User: The target is a cupin domain-containing protein from Pseudomonadota.

Target sequence: MTLDVLDTGRAENETEEMRAKREATIAASPPATFFKLRAQLLKQGRTTDLVSRTDNMRVHIKVYASGGENGLHNHTDEDHFHLVLEGSARFYGPRGEEIDCGKYEAIMLPAGSFYRFNATSEEPLVLLRVGCKAAPTSEHNRQNIYGDPLPTEAPGNGQVEVIPRPGEYWGAAQ

Starting minibinder: MDSQYARFSEEQLIEEIEELQSRIASAQDKIDNGNPEDVEGYKSGKAYLSENLATAQAELAKKQ

Structure prediction before any mutation:
């Protein structure tokens, strides 16, 4: 005979003390959050949209069209996971690495890793980027290969004018 | 379905709203003064950002 104690997570012979503890534990717990992903597609440039976060994790949708590339850089305080959702990309490392990622392929970039990438598909590249805190937050958390600060908006960071594609979206309907 | 901003703190929502407002203002400037060929693109982008802004503002209102 199978005990049914774990189907709901409740003990079969729950006491009043256990019930009070369960109710308090659940009441203190944060709820799950459920949402849809959607992104504006681009004719030119790139966007990075924050779509979810906790204290330790940040989730972005990134859209890249043709134009401008970053030089090699790192993120000293976060691990970054990239998953290709649409299109394709080539990632480059500081030792001559070239890694092609197509739809549903991914790359893990531990904190401190140097990388850059560009879209390689005619359709816009769409990436899920997950960042996980790996060190205390720092003002100089983005560096070039000489270890010097490299703010995202610095000249030569490959930024180009963002030009949206009229009415073209990736992902869930609004 | 929850909004994407449901787990943002009040401070994080204020920051995101300011960012969205800045991007919307930039899009409006491009609509008014930019390349005519790209106006429909900027309108599309502005509409997308405006939907996100409204969602973030609704979440902020719940916390105030």
């Amino acid at each position: 005979m199978t005990l049914d104690v774990l189907d709901t997570g409740r003990a079969e012979n729950e006491t009043e003390e256990m019930r009070a503890k369960r109710e308090a534990t659940i009441a203190a717990s944060p709820p799950a959050t459920f949402f849809k992903l959607r992104a504006q597609l681009l004719k030119q440039g790139r966007t990075t949209d924050l779509v979810s976060r906790t204290d330790n994790m940040r989730v972005h949708i990134k859209v890249y069209a043709s134009g401008g590339e970053n030089g090699l850089h790192n993120h000293t305080d976060e691990d970054h996971f990239h998953l290709v959702l649409e299109g394709s990309a080539r990632f480059y490392g500081p030792r001559g690495e070239e890694i092609d990622c197509g739809k549903y392929e991914a790359i893990m970039l531990p904190a401190g890793s140097f990388y850059r990438f560009n879209a390689t598909s005619e359709e816009p590249l769409v990436l899920l980027r997950v960042g996980c805190k790996a060190a205390p937050t720092s003002e100089h958390n983005r560096q070039n290969i000489y270890g010097d600060p490299l703010p995202t908006e610095a000249p030569g960071n490959g930024q180009v004018e963002v030009i949206p594609r009229p009415g073209e979206y990736w992902g869930a309907a609004q | 379905m929850d909004s994407q901003y449901a787990r943002f703190s009040e401070e994080q929502l204020i920051e995101e709203i300011e960012e969205l407002q800045s991007r919307i203002a930039s899009a409006q400037d491009k609509i008014d003064n930019g390349n005519p060929e790209d106006v429909e693109g900027y309108k599309s982008g502005k509409a997308y950002l405006s939907e996100n802004l409204a969602t973030a503002q609704a979440e902020l209102a719940k916390k105030q």

All structures and outcomes here are computed predictions, untested by experiment.

Summarise the predicted effect on binding of the binder mutations p.Gln12Glu and p.Gly41Glu.

Advisor: Greatly reduced binding is predicted. Gln12, in the binder's first helix, rests against target Arg53, while Gly41, in the second, grazes target Pro164 to Pro166. The mutant has no reliable bound arrangement. Glutamate may be too bulky for glycine's place, but either mutation could be responsible. The starting design remains the current lead.

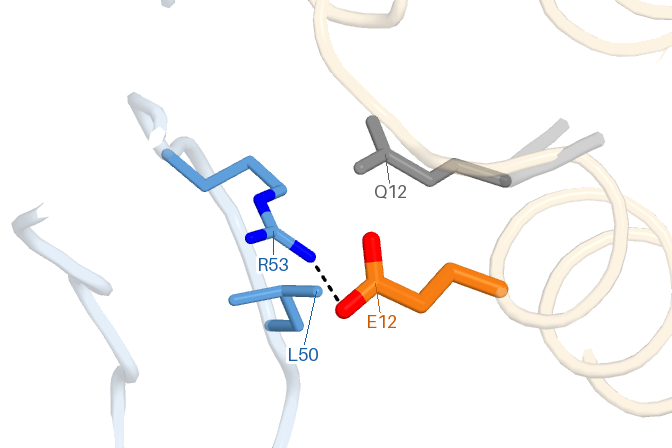
The p.Gln12Glu site with target Leu50 and Arg53, showing the old side chain in gray, the new in orange and target residues in blue. Each close-up shows one of several predicted models, with close polar atoms joined by dashes; some don't hold up in repeat predictions, and the text doesn't count them.

User: Are p.Arg23Gln and p.Glu51Tyr likely to make the binder stickier?

Advisor: No, likely far less sticky, so neither is kept. In the current lead, Arg23 in the first helix forms a salt bridge with target Asp49. Glu51 in the second forms one with target Arg38 and hydrogen-bonds to target Gln174. Neutral replacements cannot make those charge pairs, which may be why no convincing complex emerges.

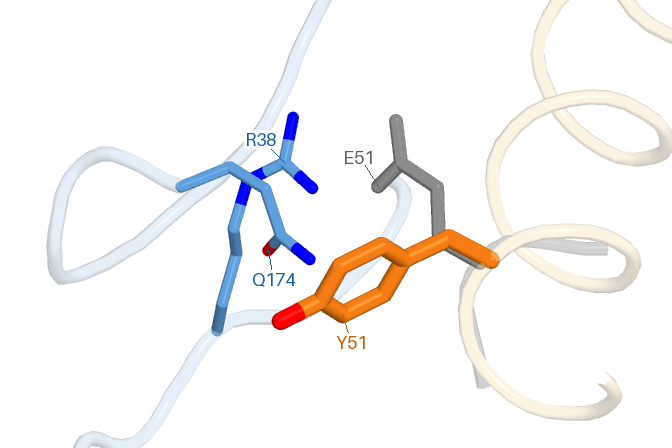
The p.Glu51Tyr variant overlaid on the earlier design's pose, with target Arg38 and Gln174.

User: Is the p.Ser26Glu mutant expected to bind worse?

Advisor: No, about equally. Neither serine nor glutamate at this first-helix position keeps in touch with the target, so the added charge has no evident partner. Elsewhere, binder Asp2 loses a hydrogen bond to the backbone of target Phe34 at no apparent cost. The current lead stands.

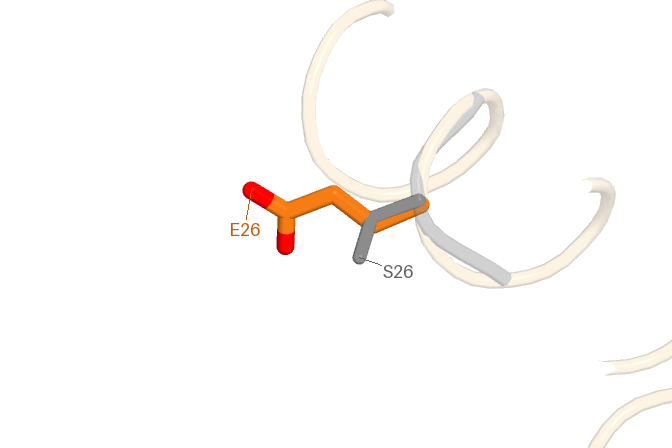
The p.Ser26Glu site, with no target residue near enough to draw.

User: What is the predicted consequence of p.Glu10Lys with p.Asp38His?

Advisor: Enhanced binding is predicted, and this mutant becomes the current lead. Position 10, in the first helix, makes no lasting target contact either way. In the loop between the helices, His38 still lies against target Ile163 but gives up Asp38's salt bridge to Lys43. Binder Tyr42 also loses contact with Ile163. These contacts don't explain the gain. A less negative binder, or histidine's better match to an oily neighbour, might help, but neither mutation can be credited alone.

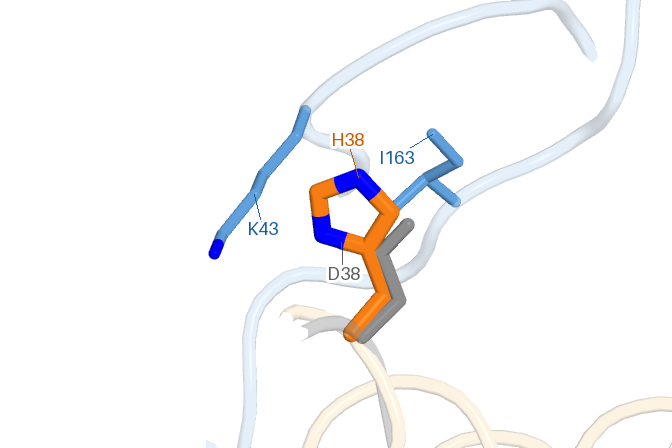
The p.Asp38His site with target Lys43 and Ile163.

User: Would p.Met1Tyr and p.Arg23Tyr likely make it stickier?

Advisor: No, likely much less sticky, and both are dropped. Met1, at the tip of the binder's N-terminal loop, lies across target Phe34, Phe35 and Lys36, and Arg23 pairs with target Asp49. The mutant docks differently, with Tyr1 at target Gln174 and Tyr23 at target Ala154 and Pro155. Losing the flexible methionine, the positive charge or both may undo the original fit.

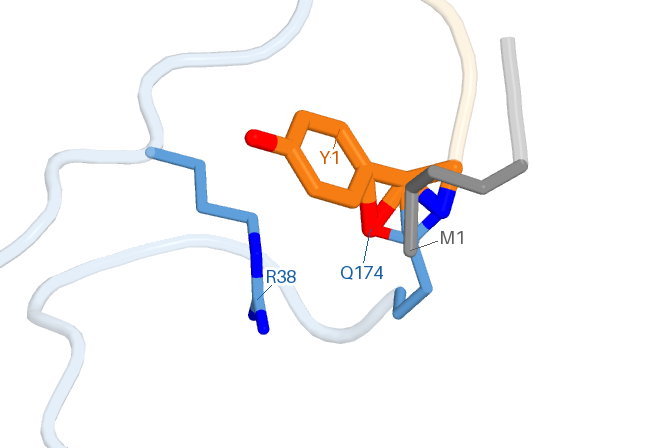
The p.Met1Tyr site with target Arg38 and Gln174, the old binder overlaid on the new pose.

User: Are p.Tyr5Gln and p.Ala6Lys predicted to weaken binding?

Advisor: Yes, weaker binding is predicted, so the current lead stays. In the N-terminal loop, Tyr5 brushes target Leu50 and Ala6 sits against target Thr33. The mutant shifts, bringing Gln5 to target Pro136 and Lys6 to target Ala134 and Ala135. Binder Gly45 gains a backbone hydrogen bond to target Gln40, but binder Met1 leaves Phe35, and Asp2 loses Thr33 and its backbone pairing with Phe34. Dislodging the loop probably outweighs the new contacts.

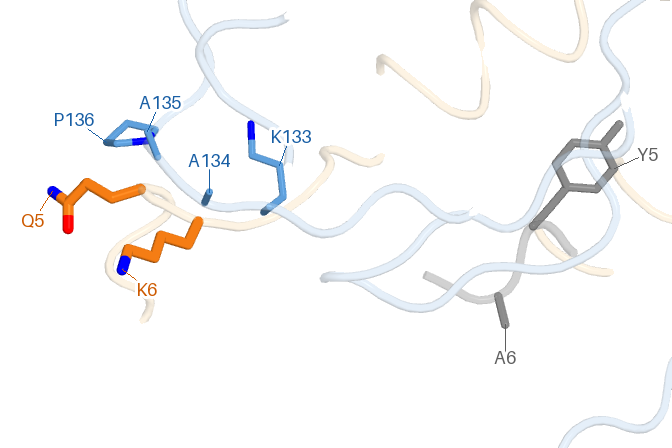
The p.Tyr5Gln and p.Ala6Lys sites with target Lys133 to Pro136, the old binder overlaid on the new pose.

User: Summarise the predicted effect of p.Gln12Tyr.

Advisor: Enhanced binding is predicted, making this the current lead. Tyr12 keeps glutamine's contact with target Arg53 and adds a hydrogen bond to target Asp55. An aromatic ring can lie along an arginine while its hydroxyl reaches farther, which plausibly suits this spot. Binder Ala6 leaves target Thr33, but Glu15 gains a salt bridge to Arg53, Glu16 settles against target Leu50, and Gln4 hydrogen-bonds to the Leu50 backbone.

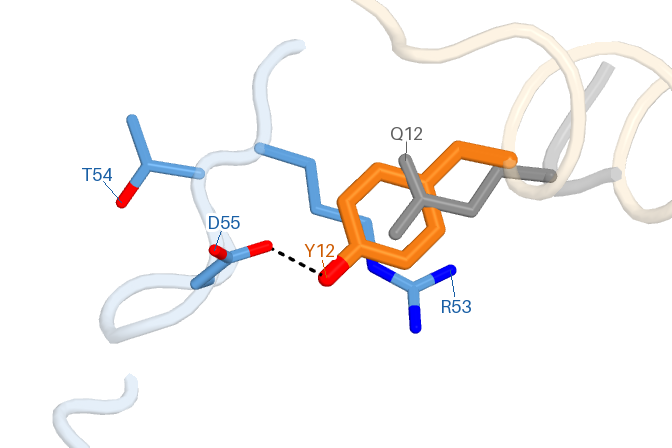
The p.Gln12Tyr site with target Arg53, Thr54 and Asp55.

User: Is a mutant with p.Tyr12Asp and p.Glu40Ile likely to be stickier?

Advisor: No, likely far less sticky, and it is set aside. Asp12 forms a salt bridge with target Arg53, but the hydrogen bond to target Asp55 disappears, as does binder Glu15's bridge to Arg53. One charge pair thus seems merely to replace another. In the second helix, Ile40 touches target Pro166 as Glu40 does, though it may still share the blame.

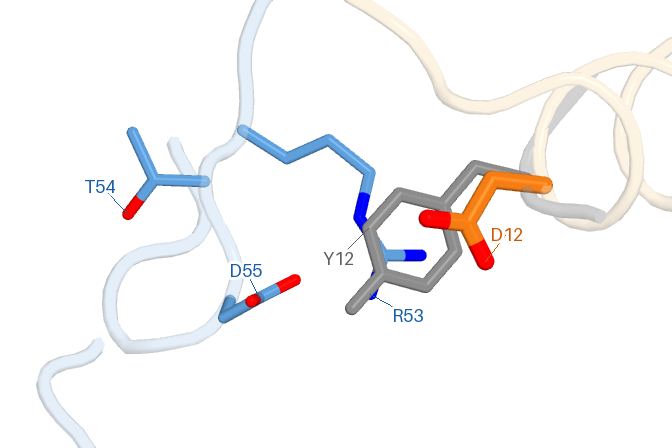
The p.Tyr12Asp site with target Arg53, Thr54 and Asp55.

User: Should we expect worse binding from p.Glu16His and p.Tyr42Lys?

Advisor: Yes, much worse is expected, and neither carries forward. Glu16 in the first helix leans on target Leu50, while Tyr42 in the second lies against target Glu161 and hydrogen-bonds to it. Lysine could in principle pair with that glutamate, yet the mutant finds no dependable docking position. The tyrosine ring may matter for shape, although His16 could also be at fault.

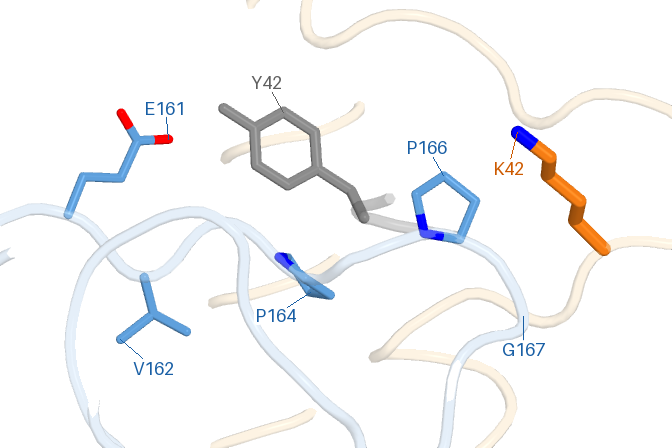
The p.Tyr42Lys variant overlaid on the earlier design's pose, with target Glu161, Val162, Pro164, Pro166 and Gly167.

User: How do p.Arg7Asn and p.Tyr48Trp affect predicted binding?

Advisor: Predicted binding is essentially unaltered, so the current lead holds. In the N-terminal loop, Asn7 trades Arg7's contact with target Thr33 for a hydrogen bond to the backbone of target Arg53. In the second helix, Trp48 keeps tyrosine's contacts with target Ala39, Gln40 and Tyr169. It rests on target Arg38 too, but loses the hydrogen bonds to that residue's backbone and to target Asp49. Gains and losses may cancel.

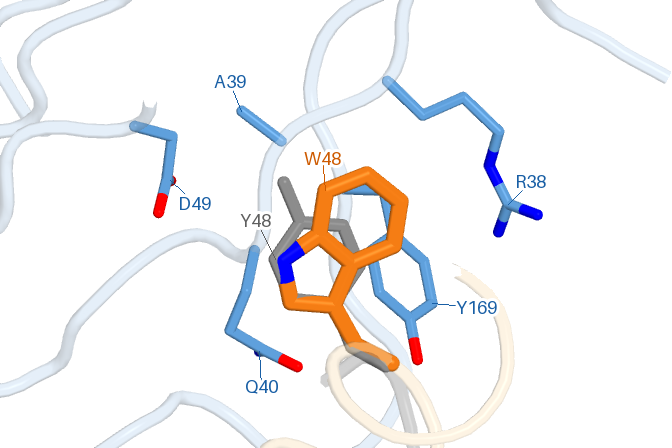
The p.Tyr48Trp site with target Arg38, Ala39, Gln40, Asp49 and Tyr169.

User: Are p.Gln4His and p.Glu51Lys likely to make it stickier?

Advisor: No, likely less sticky, so both are left behind. His4, in the N-terminal loop, still meets target Phe35 and adds target Val51, but lacks Gln4's hydrogen bond to the target Leu50 backbone. Lys51 only skims target Gln174, to which Glu51 hydrogen-bonds, and may be repelled by nearby target Arg38. Either mutation could account for the decline.

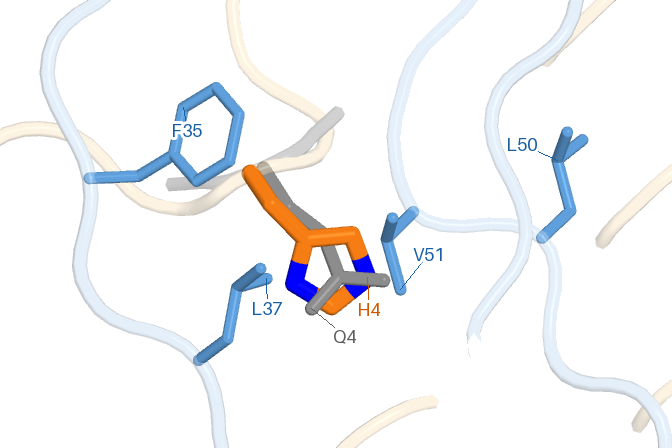
The p.Gln4His site with target Phe35, Leu37, Leu50 and Val51.

User: Is p.Glu40Ala expected to bind worse?

Advisor: Yes, worse binding is expected, and Glu40 stays. Alanine still touches target Pro166, while the distant binder Gln4 loses its hydrogen bond to the target Leu50 backbone. The local contacts offer little explanation. Since the Ile40 mutant also fares poorly, glutamate's charge or reach may matter more than simply touching the proline.

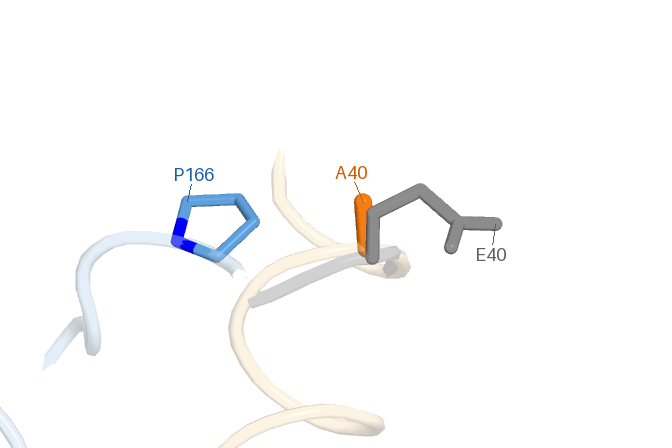
The p.Glu40Ala site with target Pro166.

User: Summarise the predicted consequence of p.Arg7Asn with p.Tyr48Phe.

Advisor: Enhanced binding is predicted, and this is now the current lead. Asn7 again swaps target Thr33 for the target Arg53 backbone. Phe48 nestles against target Arg38, Ala39, Gln40 and Tyr169 without tyrosine's hydrogen bonds. Binder Ala6 regains Thr33, and Tyr12 extends to target Thr54. Only position 48 differs from the Trp48 mutant, so phenylalanine is favored over tryptophan, perhaps because its smaller ring fits more easily. Asn7's own contribution remains unknown.

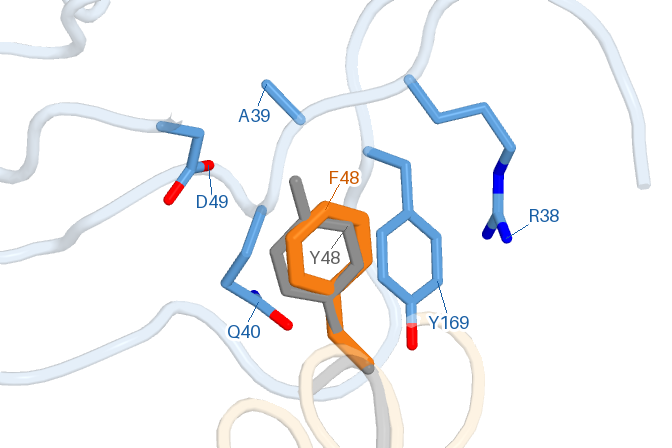
The p.Tyr48Phe site with target Arg38, Ala39, Gln40, Asp49 and Tyr169.

User: Would p.Ser3Trp and p.Glu40Val likely increase stickiness?

Advisor: No, it likely falls sharply, and neither is adopted. Ser3, in the N-terminal loop, has only a glancing contact with target Phe35. Trp3 lies on target Phe34, apparently displacing binder Met1 from target Phe34, Phe35 and Lys36. New hydrogen bonds from binder Gln4 to the Phe34 backbone and binder Asn52 to target Arg38 don't compensate. Val40 retains target Pro166, but as another nonpolar replacement for glutamate it is also suspect.

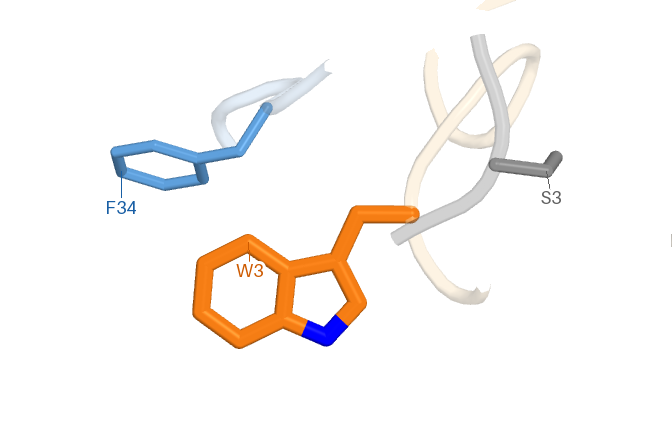
The p.Ser3Trp site with target Phe34.

User: Is the mutant with p.Gln4Ser and p.Ser44Glu predicted to bind worse?

Advisor: Yes, far worse in the prediction, so the current lead is unchanged. Ser4 keeps target Phe35 but loses the hydrogen bond to the target Leu50 backbone. In the second helix, Glu44 preserves serine's contacts with target Pro166 and the Gly167 backbone, but not its hydrogen bonds to target Gln40 and Tyr169. Binder Phe48 also leaves Gln40, and Glu51 loses its salt bridge to target Arg38. Glutamate may crowd a spot sized for serine, though Ser4 could contribute too.

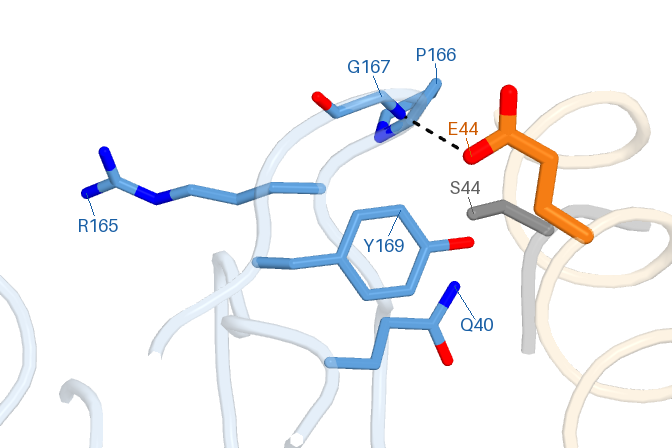
The p.Ser44Glu site with target Gln40, Arg165, Pro166, Gly167 and Tyr169.

User: What does p.Glu51Asp do to predicted binding?

Advisor: It leaves predicted binding about the same, and Glu51 is retained. The shorter aspartate hardly reaches target Arg38, and the salt bridge goes. That bridge therefore seems dispensable, although a negative charge nearby may still help, given the poorer Tyr51 and Lys51 double mutants.

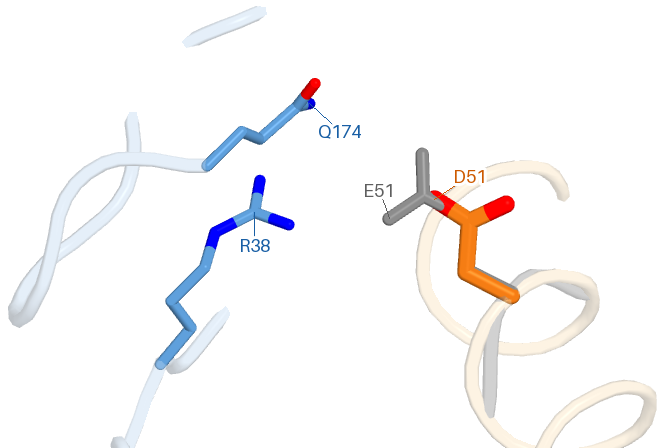
The p.Glu51Asp site with target Arg38 and Gln174.

User: Are p.Phe8Tyr and p.Glu15Val likely to make the binder stickier?

Advisor: No, likely less sticky, so neither is taken up. Just before the first helix, Tyr8 keeps Phe8's contacts with target Ser52 and Arg53 but loses Leu50. Val15 gives up Glu15's salt bridge to Arg53 and makes no stable contact. Binder Gln4 and Glu16 also lose their links to Leu50, and Tyr12 leaves target Thr54. The pair seems to loosen the hold along this whole target strand.

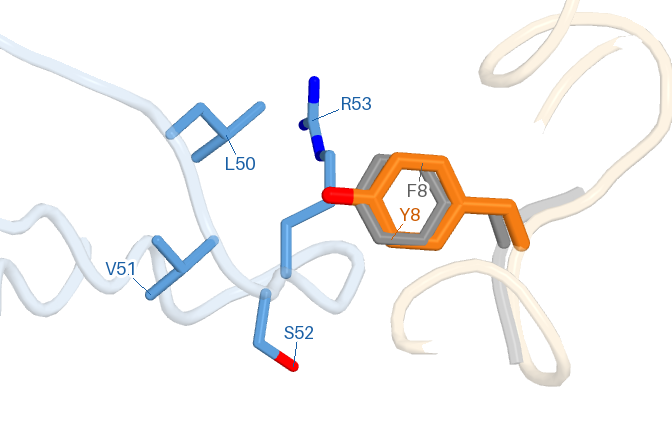
The p.Phe8Tyr site with target Leu50, Val51, Ser52 and Arg53.

User: Which design comes out best, and what does this target want from a binder?

Advisor: The best carries p.Arg7Asn, p.Glu10Lys, p.Gln12Tyr, p.Asp38His and p.Tyr48Phe. It is predicted to bind far better than the starting design, with a confidently modelled interface.

Final sequence: MDSQYANFSKEYLIEEIEELQSRIASAQDKIDNGNPEHVEGYKSGKAFLSENLATAQAELAKKQ

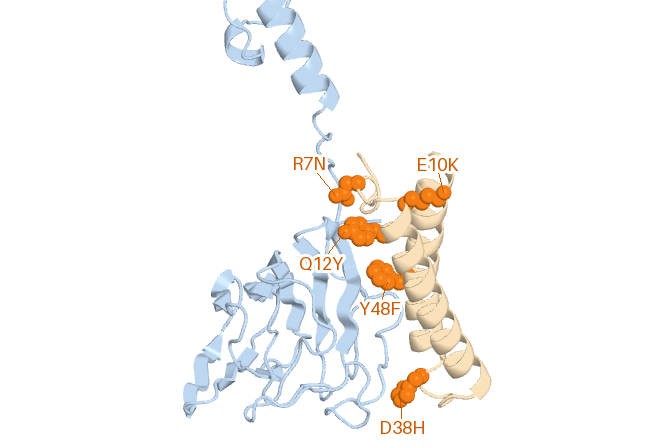
The final complex, with the target in pale blue, the binder in pale orange and side chains that differ from the start as orange spheres.

The predictions favor an N-terminal loop that lies along target Thr33 to Lys36, with a flexible, nonpolar Met1, backbone pairing from Asp2, and a Gln4 that reaches the target Leu50 backbone. Along target Leu50 to Asp55, they favor aromatic Phe8 and Tyr12, with acidic Glu15 facing Arg53. Tyr12 is the clearest individual gain.

Elsewhere, the favored design sets basic Arg23 and Lys30 against target Asp49 and Glu161, His38 against target Ile163, and Tyr42 within hydrogen-bonding reach of Glu161. Its second helix offers Glu40 and a small Gly41 near target Pro166, a compact hydroxyl at Ser44 for target Gln40 and Tyr169, and phenylalanine rather than tryptophan at 48. Either acidic residue serves at binder position 51.

The predictions argue against bulky additions to the N-terminal loop, an acid at 12, glutamate at 41 or 44, nonpolar residues at 40, and removing Arg23 or Tyr42. Apart from alanine at 40, these warnings all come from paired mutations, so they are tentative for any one position.